Client: The site I'm interested in centres on a glutamine in a helix of a bacterial DUF4440 domain-containing protein, and my binder is a nanobody.

Target sequence: MTPATIPQGFRDTNRIFEEEVVGKGDFAALARVYTNDATILPPGAGMITGLAPIQEFWKQAAVALGVKSLLLHSLSVEVLGDTAYEIGRAEIVTAGDPMNVKYVVVWKHDGASWKWHVDIWNAAS

Starting nanobody: QVQLVESGGGLVQAGGSLRLSCAASGSTISGASVGWYRQAPGKQRELVAAIVLEYMTNYADSVKGRFTLSRDNAKNTVYLQMNSLKPEDTAVYYCNVYRKEQYWGQGTQVTVSS

Predicted complex (target, then binder):
């Protein structure tokens, strides 16, 4: 399977998550990844809405799972004006076995950049 | 001062079961992430299972379907039910709690004989 090419604005946002948030542990940088009123839907759990609780979730997950790195692989993107959806996979290196997930992200453009507005993921298989 | 005390380890035959407990004092585990790591001789400490806050539970592939992580916030205790134990599960098991800082127990030995 050939990886899809993500437009640069989407790639810029995904790299903030991979490099600054996960790679450097800078969870304040999630303000440049998620919209202020974003919702995440973690597997087997209730929804989490709002930037502050999403920042706390990712900080807690990174420490609790011993996350070392994360790579996002976009499989398809459809842009619909100032909204888009992306289907992708992520590879997560942890203190345990590597985790592989599949995801859908609904994107919004806020006038300056593309950000994640809805983010749902679960196990790849 | 937060303390985590593990119990329930021991020697068990392959195929057997053990239930590990981790009693926390000095802070509530409510609103915290909790989990278990293990370390076999000559190996790095590895994640066995974790609950991220109150939302998401993750298991190592090698224990999925055999181990069940749970918590009882009223008793301030974390549990690991270990079924269908294998010699490869032999390790020191460490309780882990994260709120603003990460806390570890002293560990409990689990030994699975063939």
């Amino acid at each position: 399977m050939t990886p899809a090419t993500i437009p640069q604005g989407f790639r810029d946002t995904n790299r903030i998550f991979e490099e600054e948030v996960v790679g450097k542990g800078d969870f304040a940088a999630l303000a440049r990844v998620y919209t202020n009123d974003a919702t995440i839907l973690p597997p087997g759990a209730g929804m989490i809405t709002g930037l502050a609780p999403i920042q706390e979730f990712w900080k807690q997950a990174a420490v609790a799972l011993g996350v070392k790195s994360l790579l996002l692989h976009s499989l398809s993107v459809e842009v619909l004006g100032d909204t888009a959806y992306e289907i992708g996979r992520a590879e997560i290196v942890t203190a345990g076995d590597p985790m592989n997930v599949k995801y859908v992200v609904v994107w919004k453009h806020d006038g300056a950049s593309w950000k994640w507005h809805v983010d749902i993921w679960n196990a790849a298989s | 001062q937060v303390q985590l005390v593990e119990s329930g380890g021991g020697l068990v035959q392959a195929g057997g079961s053990l239930r590990l407990s981790c009693a926390a004092s000095g802070s509530t585990i409510s609103g915290a992430s909790v989990g278990w790591y293990r370390q076999a001789p000559g190996k790095q400490r590895e994640l066995v299972a974790a609950i991220v806050l109150e939302y998401m539970t993750n298991y190592a592939d090698s224990v999925k379907g055999r181990f069940t992580l749970s918590r009882d916030n009223a008793k301030n205790t974390v549990y690991l039910q270990m079924n269908s134990l294998k010699p490869e599960d032999t390790a020191v098991y460490y309780c882990n709690v994260y709120r603003k800082e990460q806390y570890w127990g002293q560990g409990t030995q689990v030994t699975v004989s063939s």

How do they fit together?

Consultant: All the structures and binding effects here are computed predictions, not measurements. Numbering runs sequentially along each chain, without an antibody scheme. That glutamine is the target's Gln60, and all three CDR loops converge on it. The nanobody's framework meets the end of the same helix and the target loop around Ala95 and Asp97.

Client: Does p.Val52Tyr in the nanobody strengthen or weaken the complex?

Consultant: It is predicted to weaken it greatly. Val52, in CDR2, nestles against the target's Phe57, Gln60, Ala61 and Leu65. With tyrosine, no reliable binding arrangement emerges, possibly because the ring is too large for that space.

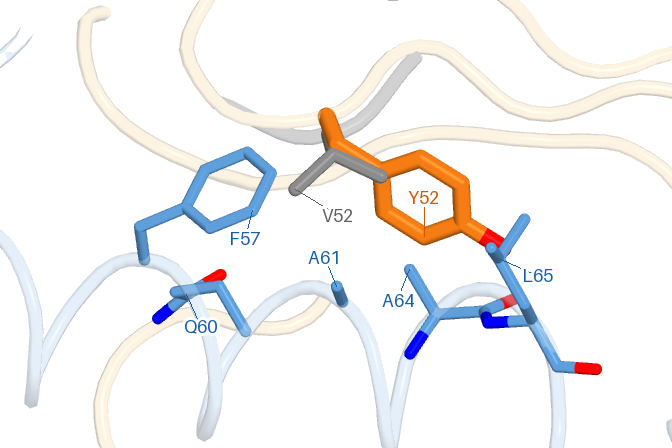
The p.Val52Tyr variant is laid onto the earlier pose by the target's Phe57, Gln60, Ala61, Ala64 and Leu65, with the old side chain gray, the new one orange and target residues blue. In every panel, a dashed line is a polar contact in that particular model; a bond that most other predictions lack is treated as absent in the text.

Client: Is the p.Tyr98Asn variant predicted to bind more strongly?

Consultant: No, it appears to bind far more weakly. Tyr98, in CDR3, lies against the target's Gln60 and Val63. Asparagine offers much less surface, which may be why this variant cannot be placed on the target with any certainty.

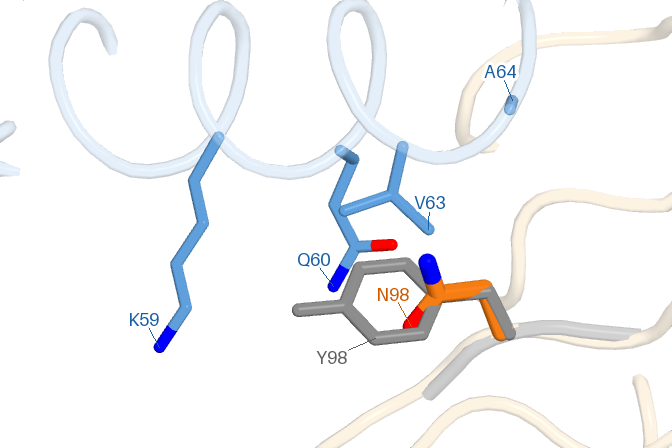
Here p.Tyr98Asn is shown with the target's Lys59, Gln60, Val63 and Ala64.

Client: Estimate whether p.Tyr98Phe improves, impairs or maintains binding.

Consultant: It likely maintains predicted binding. Phenylalanine keeps the contacts with the target's Gln60 and Val63 and also touches Lys59, so the hydroxyl seems dispensable. With no clear gain, the starting design stays.

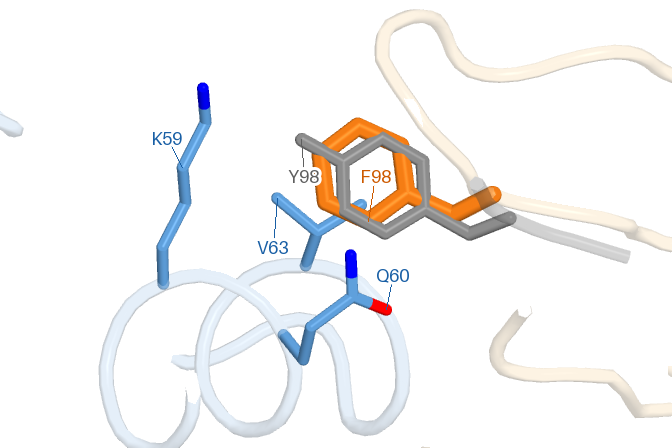
The swap p.Tyr98Phe appears beside the target's Lys59, Gln60 and Val63.

Client: Should p.Asn58Tyr be considered a downgrade?

Consultant: No, it is a predicted upgrade and becomes the best design so far. Both side chains at this CDR2 position touch the target's Leu65 and Met99, but tyrosine also hydrogen-bonds to the backbone of its Asp97. The nanobody loses Tyr37's hydrogen bond and Ala50's contact, both to the target's Ala64, yet the trade seems worthwhile.

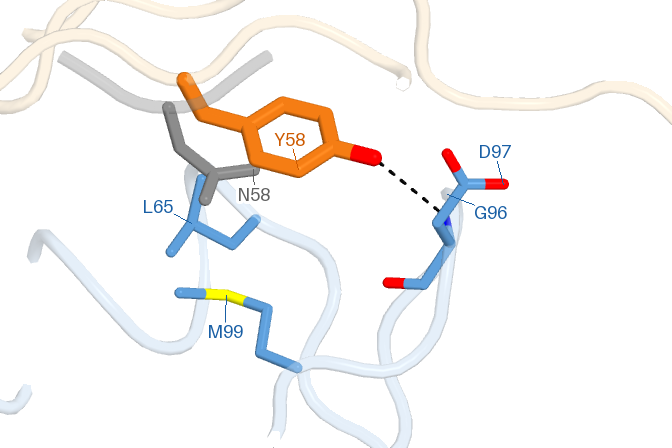
This view shows p.Asn58Tyr with the target's Leu65, Gly96, Asp97 and Met99.

Client: With Tyr58 in place, which direction does affinity move with p.Tyr98Asn?

Consultant: Sharply downward, in the prediction. The nanobody's Tyr98 now spans the target's Lys59, Gln60 and Val63, whereas asparagine reaches only Val63. A small polar group apparently cannot cover this stretch of helix.

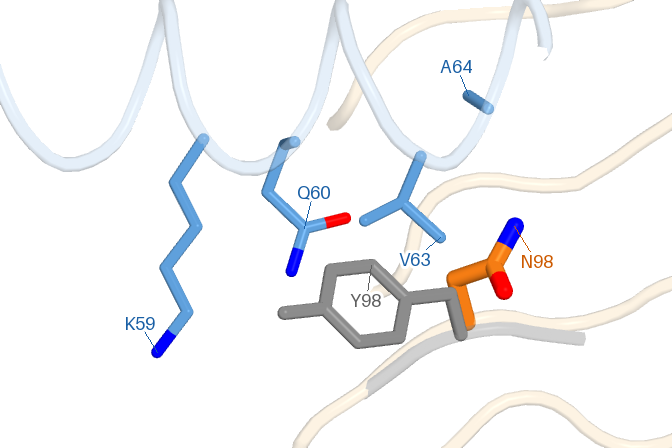
The target's Lys59, Gln60, Val63 and Ala64 are drawn around p.Tyr98Asn.

Client: After p.Arg99Asn, how well does the nanobody bind?

Consultant: Probably about as well as before, by the prediction. This CDR3 residue hydrogen-bonds to the target's Gln60 through its own backbone, and asparagine does likewise. That would explain why the side chain matters little. Arg99 stays.

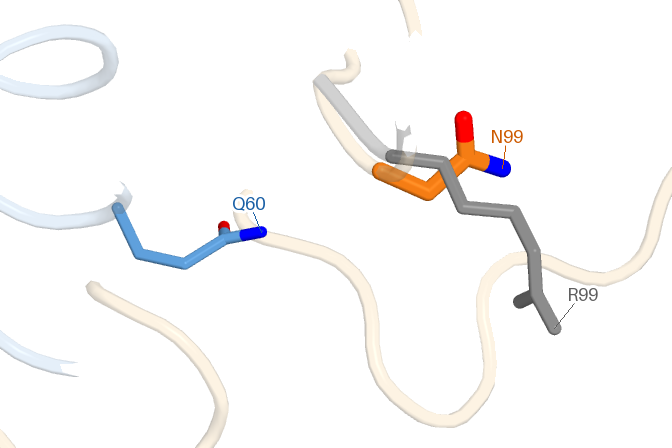
The swap p.Arg99Asn is shown next to the target's Gln60.

Client: Does p.Ala50Leu strengthen or weaken the complex?

Consultant: It weakens the modelled complex considerably. Ala50, in CDR2, only grazes the target's Ala64 and Leu65, and leucine presses against both. However, the framework's Tyr37 loses contact with the target's Ala95, and Leu47 loses its backbone hydrogen bond to that same residue. The extra bulk may wedge the framework away from the loop.

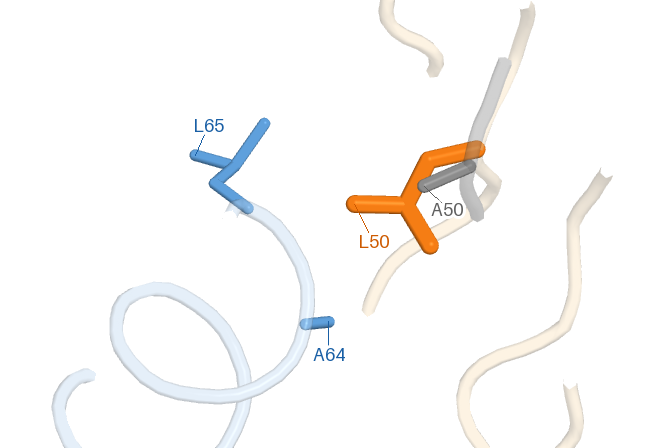
Here p.Ala50Leu faces the target's Ala64 and Leu65.

Client: Is p.Tyr58Val predicted to bind more strongly?

Consultant: No, it appears comparable, so Tyr58 stays. Valine still touches the target's Leu65 and Met99 but cannot hydrogen-bond to Asp97. Meanwhile, the nanobody's Tyr37 regains its hydrogen bond to the target's Ala64, and Ala50 settles against that residue again, which may compensate.

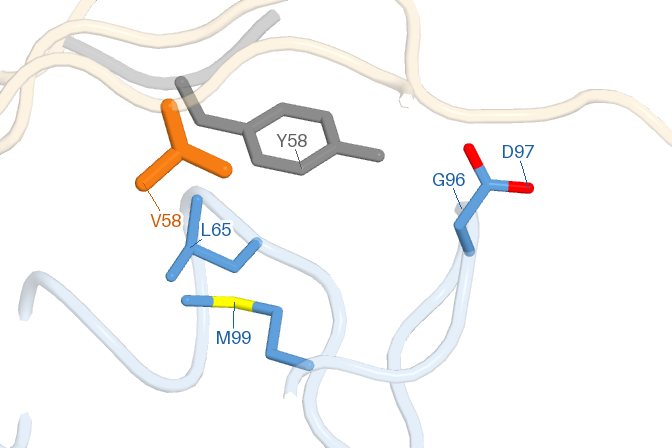
The swap p.Tyr58Val is drawn with the target's Leu65, Gly96, Asp97 and Met99.

Client: What is your estimate for p.Leu53Arg?

Consultant: It likely improves predicted binding, and this variant is now the best design so far. Leu53, in CDR2, touches only the target's Gln60. Arginine keeps that contact and extends to Glu56, a helical turn away, forming a salt bridge. That charge pairing is a plausible source of the gain, though the nanobody's Val52 also picks up the target's Ala64.

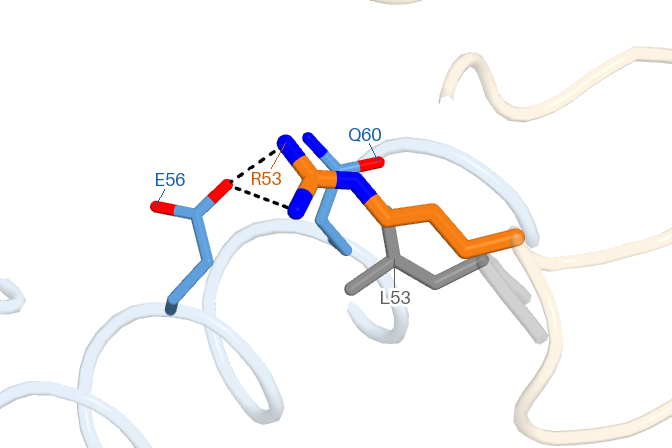
This close-up shows p.Leu53Arg with the target's Glu56 and Gln60.

Client: On the design carrying Arg53 and Tyr58, would p.Tyr98Phe be a downgrade?

Consultant: No, it is predicted to be essentially a lateral move, and Tyr98 is retained. Either ring rests against the target's Lys59, Gln60 and Val63, again suggesting that the flat aromatic surface does the work.

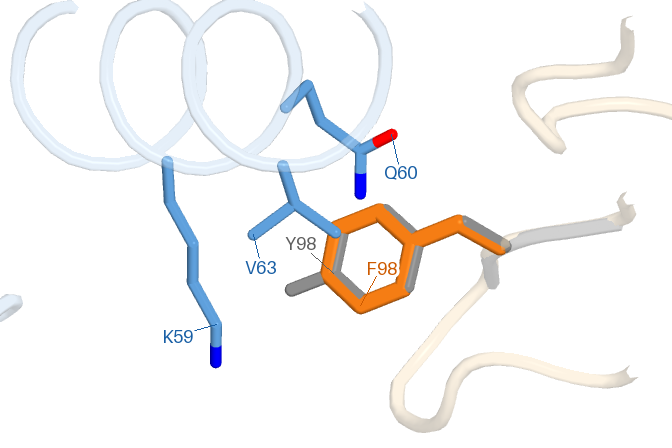
The target's Lys59, Gln60 and Val63 accompany p.Tyr98Phe.

Client: Which way does affinity move with p.Tyr58Ile?

Consultant: Downward, as computed. Isoleucine keeps tyrosine's contact with the target's Leu65 but loses the hydrogen bond to Asp97, while the nanobody's Tyr37 recovers its bond to the target's Ala64. Valine made a similar trade on an earlier design without penalty, so the lost bond alone doesn't explain this drop.

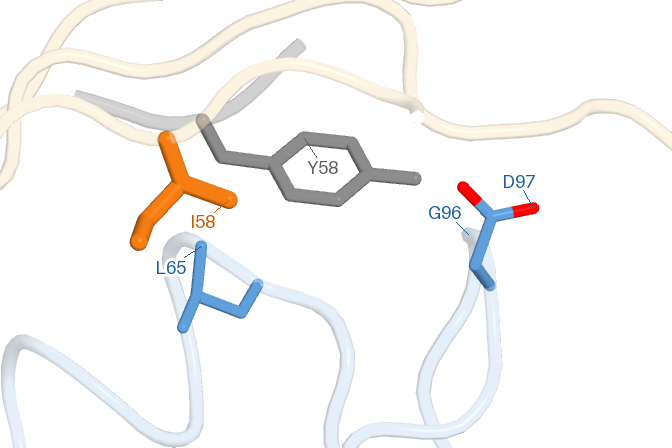
Here p.Tyr58Ile sits by the target's Leu65, Gly96 and Asp97.

Client: After p.Ser33Gln, how well does it bind?

Consultant: Probably far less well, since the prediction no longer settles on a dependable complex. Ser33, in CDR1, hydrogen-bonds to the target's Gln60. Glutamine can form such bonds too, but it may be too long for so close an approach to the helix.

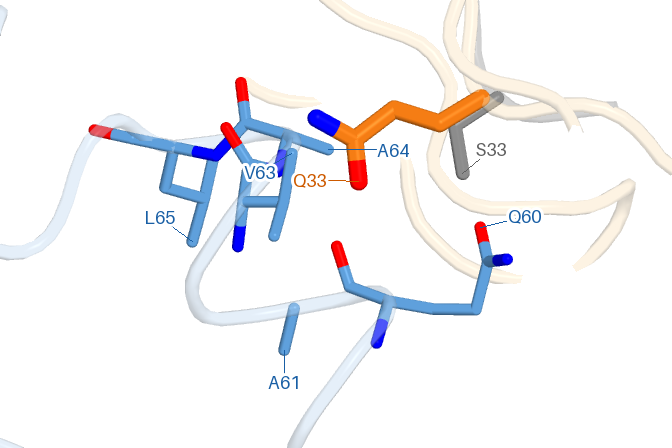
The p.Ser33Gln variant is laid onto the earlier pose near the target's Gln60, Ala61, Val63, Ala64 and Leu65.

Client: Does p.Tyr98Val strengthen or weaken the complex?

Consultant: It is expected to weaken it. Valine touches the target's Val63 and Ala64 but gives up tyrosine's contacts with Lys59 and Gln60. The nanobody's Val52 also loses the target's Ala64. Being hydrophobic seems insufficient at position 98.

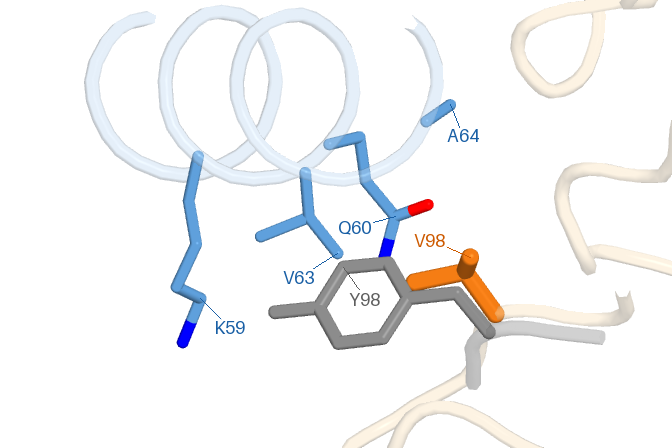
The swap p.Tyr98Val is shown among the target's Lys59, Gln60, Val63 and Ala64.

Client: Is p.Tyr98Ile predicted to bind more strongly?

Consultant: No, it appears to bind more weakly. Although larger than valine, isoleucine likewise meets the target's Val63 and Ala64 and misses Lys59 and Gln60. Of the side chains tried here, only the aromatic ones extend that far along the helix.

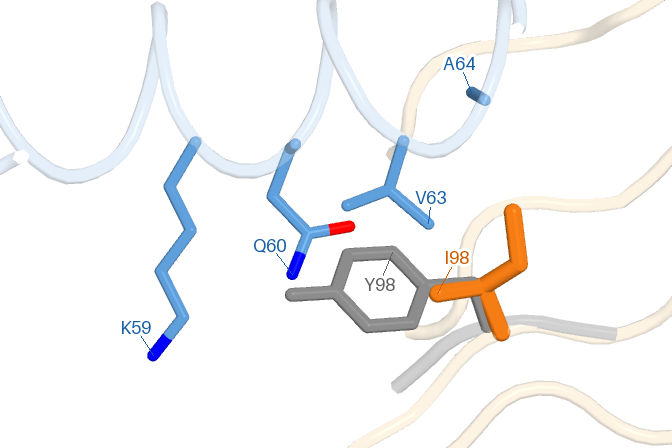
This view places p.Tyr98Ile beside the target's Lys59, Gln60, Val63 and Ala64.

Client: Would p.Tyr58Asn improve, impair or maintain binding?

Consultant: It likely impairs predicted binding. Restoring the original asparagine keeps the contact with the target's Leu65 but drops the hydrogen bond to Asp97, with nothing gained elsewhere. That agrees with the earlier advantage of tyrosine over asparagine.

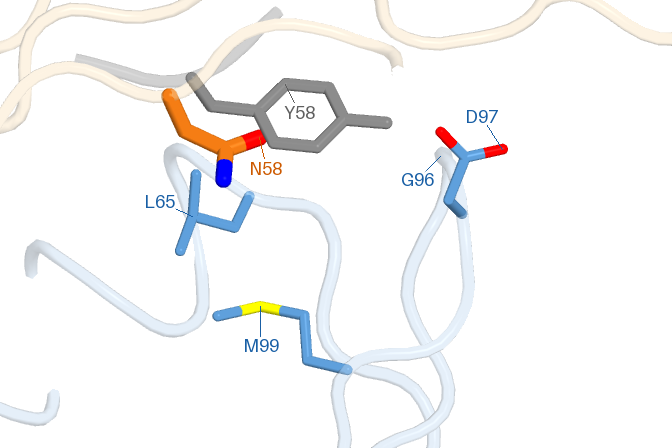
The target's Leu65, Gly96, Asp97 and Met99 are drawn with p.Tyr58Asn.

Client: Should p.Met56Phe be considered a downgrade?

Consultant: No, the prediction makes it an upgrade and the best design so far. At this stage Met56, in CDR2, touches only the target's Phe57. Phenylalanine reaches Ala61 and Leu65 as well, while the nanobody's Val52 lets go of Leu65. The broad, rigid ring probably covers this hydrophobic patch better than a flexible methionine.

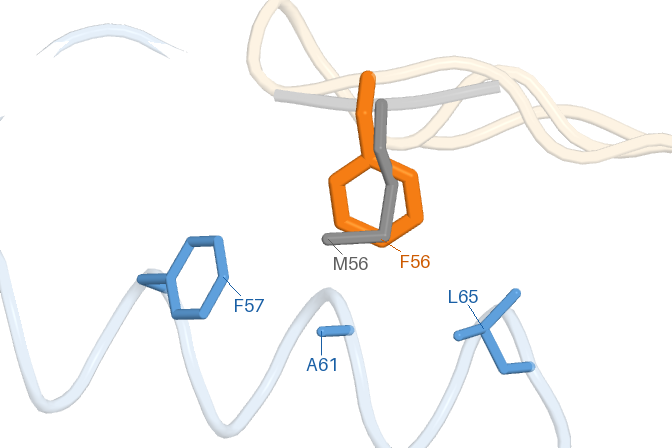
Here p.Met56Phe is shown against the target's Phe57, Ala61 and Leu65.

Client: Which direction does affinity move with p.Val52Phe?

Consultant: Steeply downward, according to the prediction. Phenylalanine keeps valine's contacts with the target's Gln60, Ala61 and Ala64 and adds Phe57, but its neighbours are disturbed. The nanobody's Arg53 no longer lies against the target's Glu56, Phe56 loses Ala61, and Tyr55 exchanges Gln60 for Ala45. As with tyrosine at this position, a ring seems to crowd the interface.

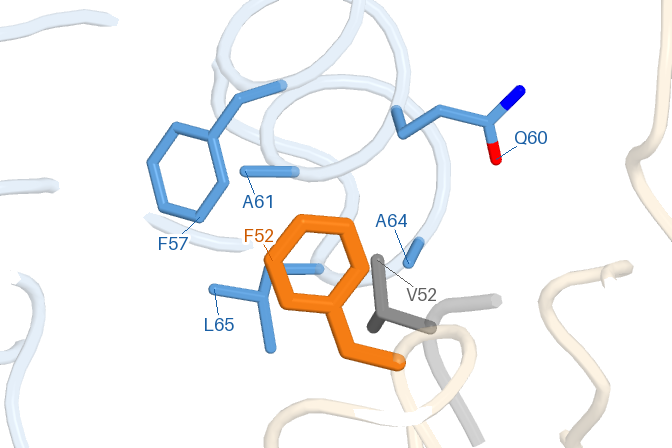
The swap p.Val52Phe appears with the target's Phe57, Gln60, Ala61, Ala64 and Leu65.

Client: Which design comes out best overall?

Consultant: The one combining p.Leu53Arg, p.Met56Phe and p.Asn58Tyr, all in CDR2. Its interface is modelled with confidence, and it is predicted to bind far better than the starting nanobody.

Final sequence: QVQLVESGGGLVQAGGSLRLSCAASGSTISGASVGWYRQAPGKQRELVAAIVREYFTYYADSVKGRFTLSRDNAKNTVYLQMNSLKPEDTAVYYCNVYRKEQYWGQGTQVTVSS

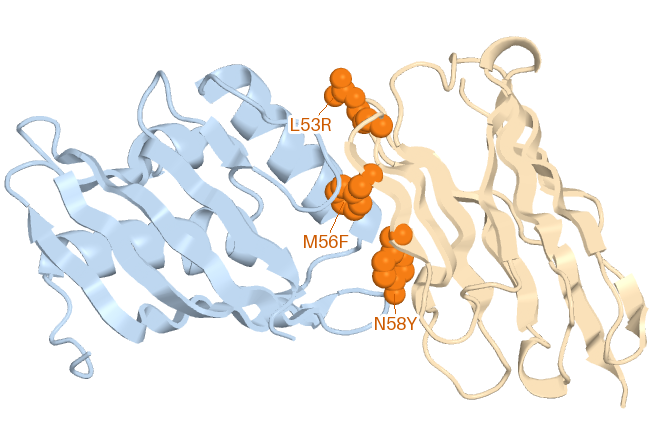
The whole final complex shows the target in pale blue and the nanobody in pale orange, with side chains that differ from the start as orange spheres.

Client: So what does this target want from a binder?

Consultant: The predictions favor close coverage of the target's helix from Glu56 to Leu65. On the nanobody, that means a positively charged arginine at 53 to pair with the target's Glu56, phenylalanine at 56 over the hydrophobic patch of Phe57, Ala61 and Leu65, and tyrosine or phenylalanine at 98 across Lys59, Gln60 and Val63. At nanobody position 58, tyrosine links the target's Leu65 to its Asp97 loop, though valine matches it in one setting. Position 99 contributes through its backbone and tolerates asparagine.

The predictions also favor keeping the nanobody's Ser33, Ala50 and Val52 small and preserving its framework's hold on the target's Ala95. Avoid extra bulk at those three positions, small or branched replacements for the ring at 98, and asparagine or isoleucine at 58. A larger side chain can add contacts of its own and still lower predicted binding when its neighbours lose theirs.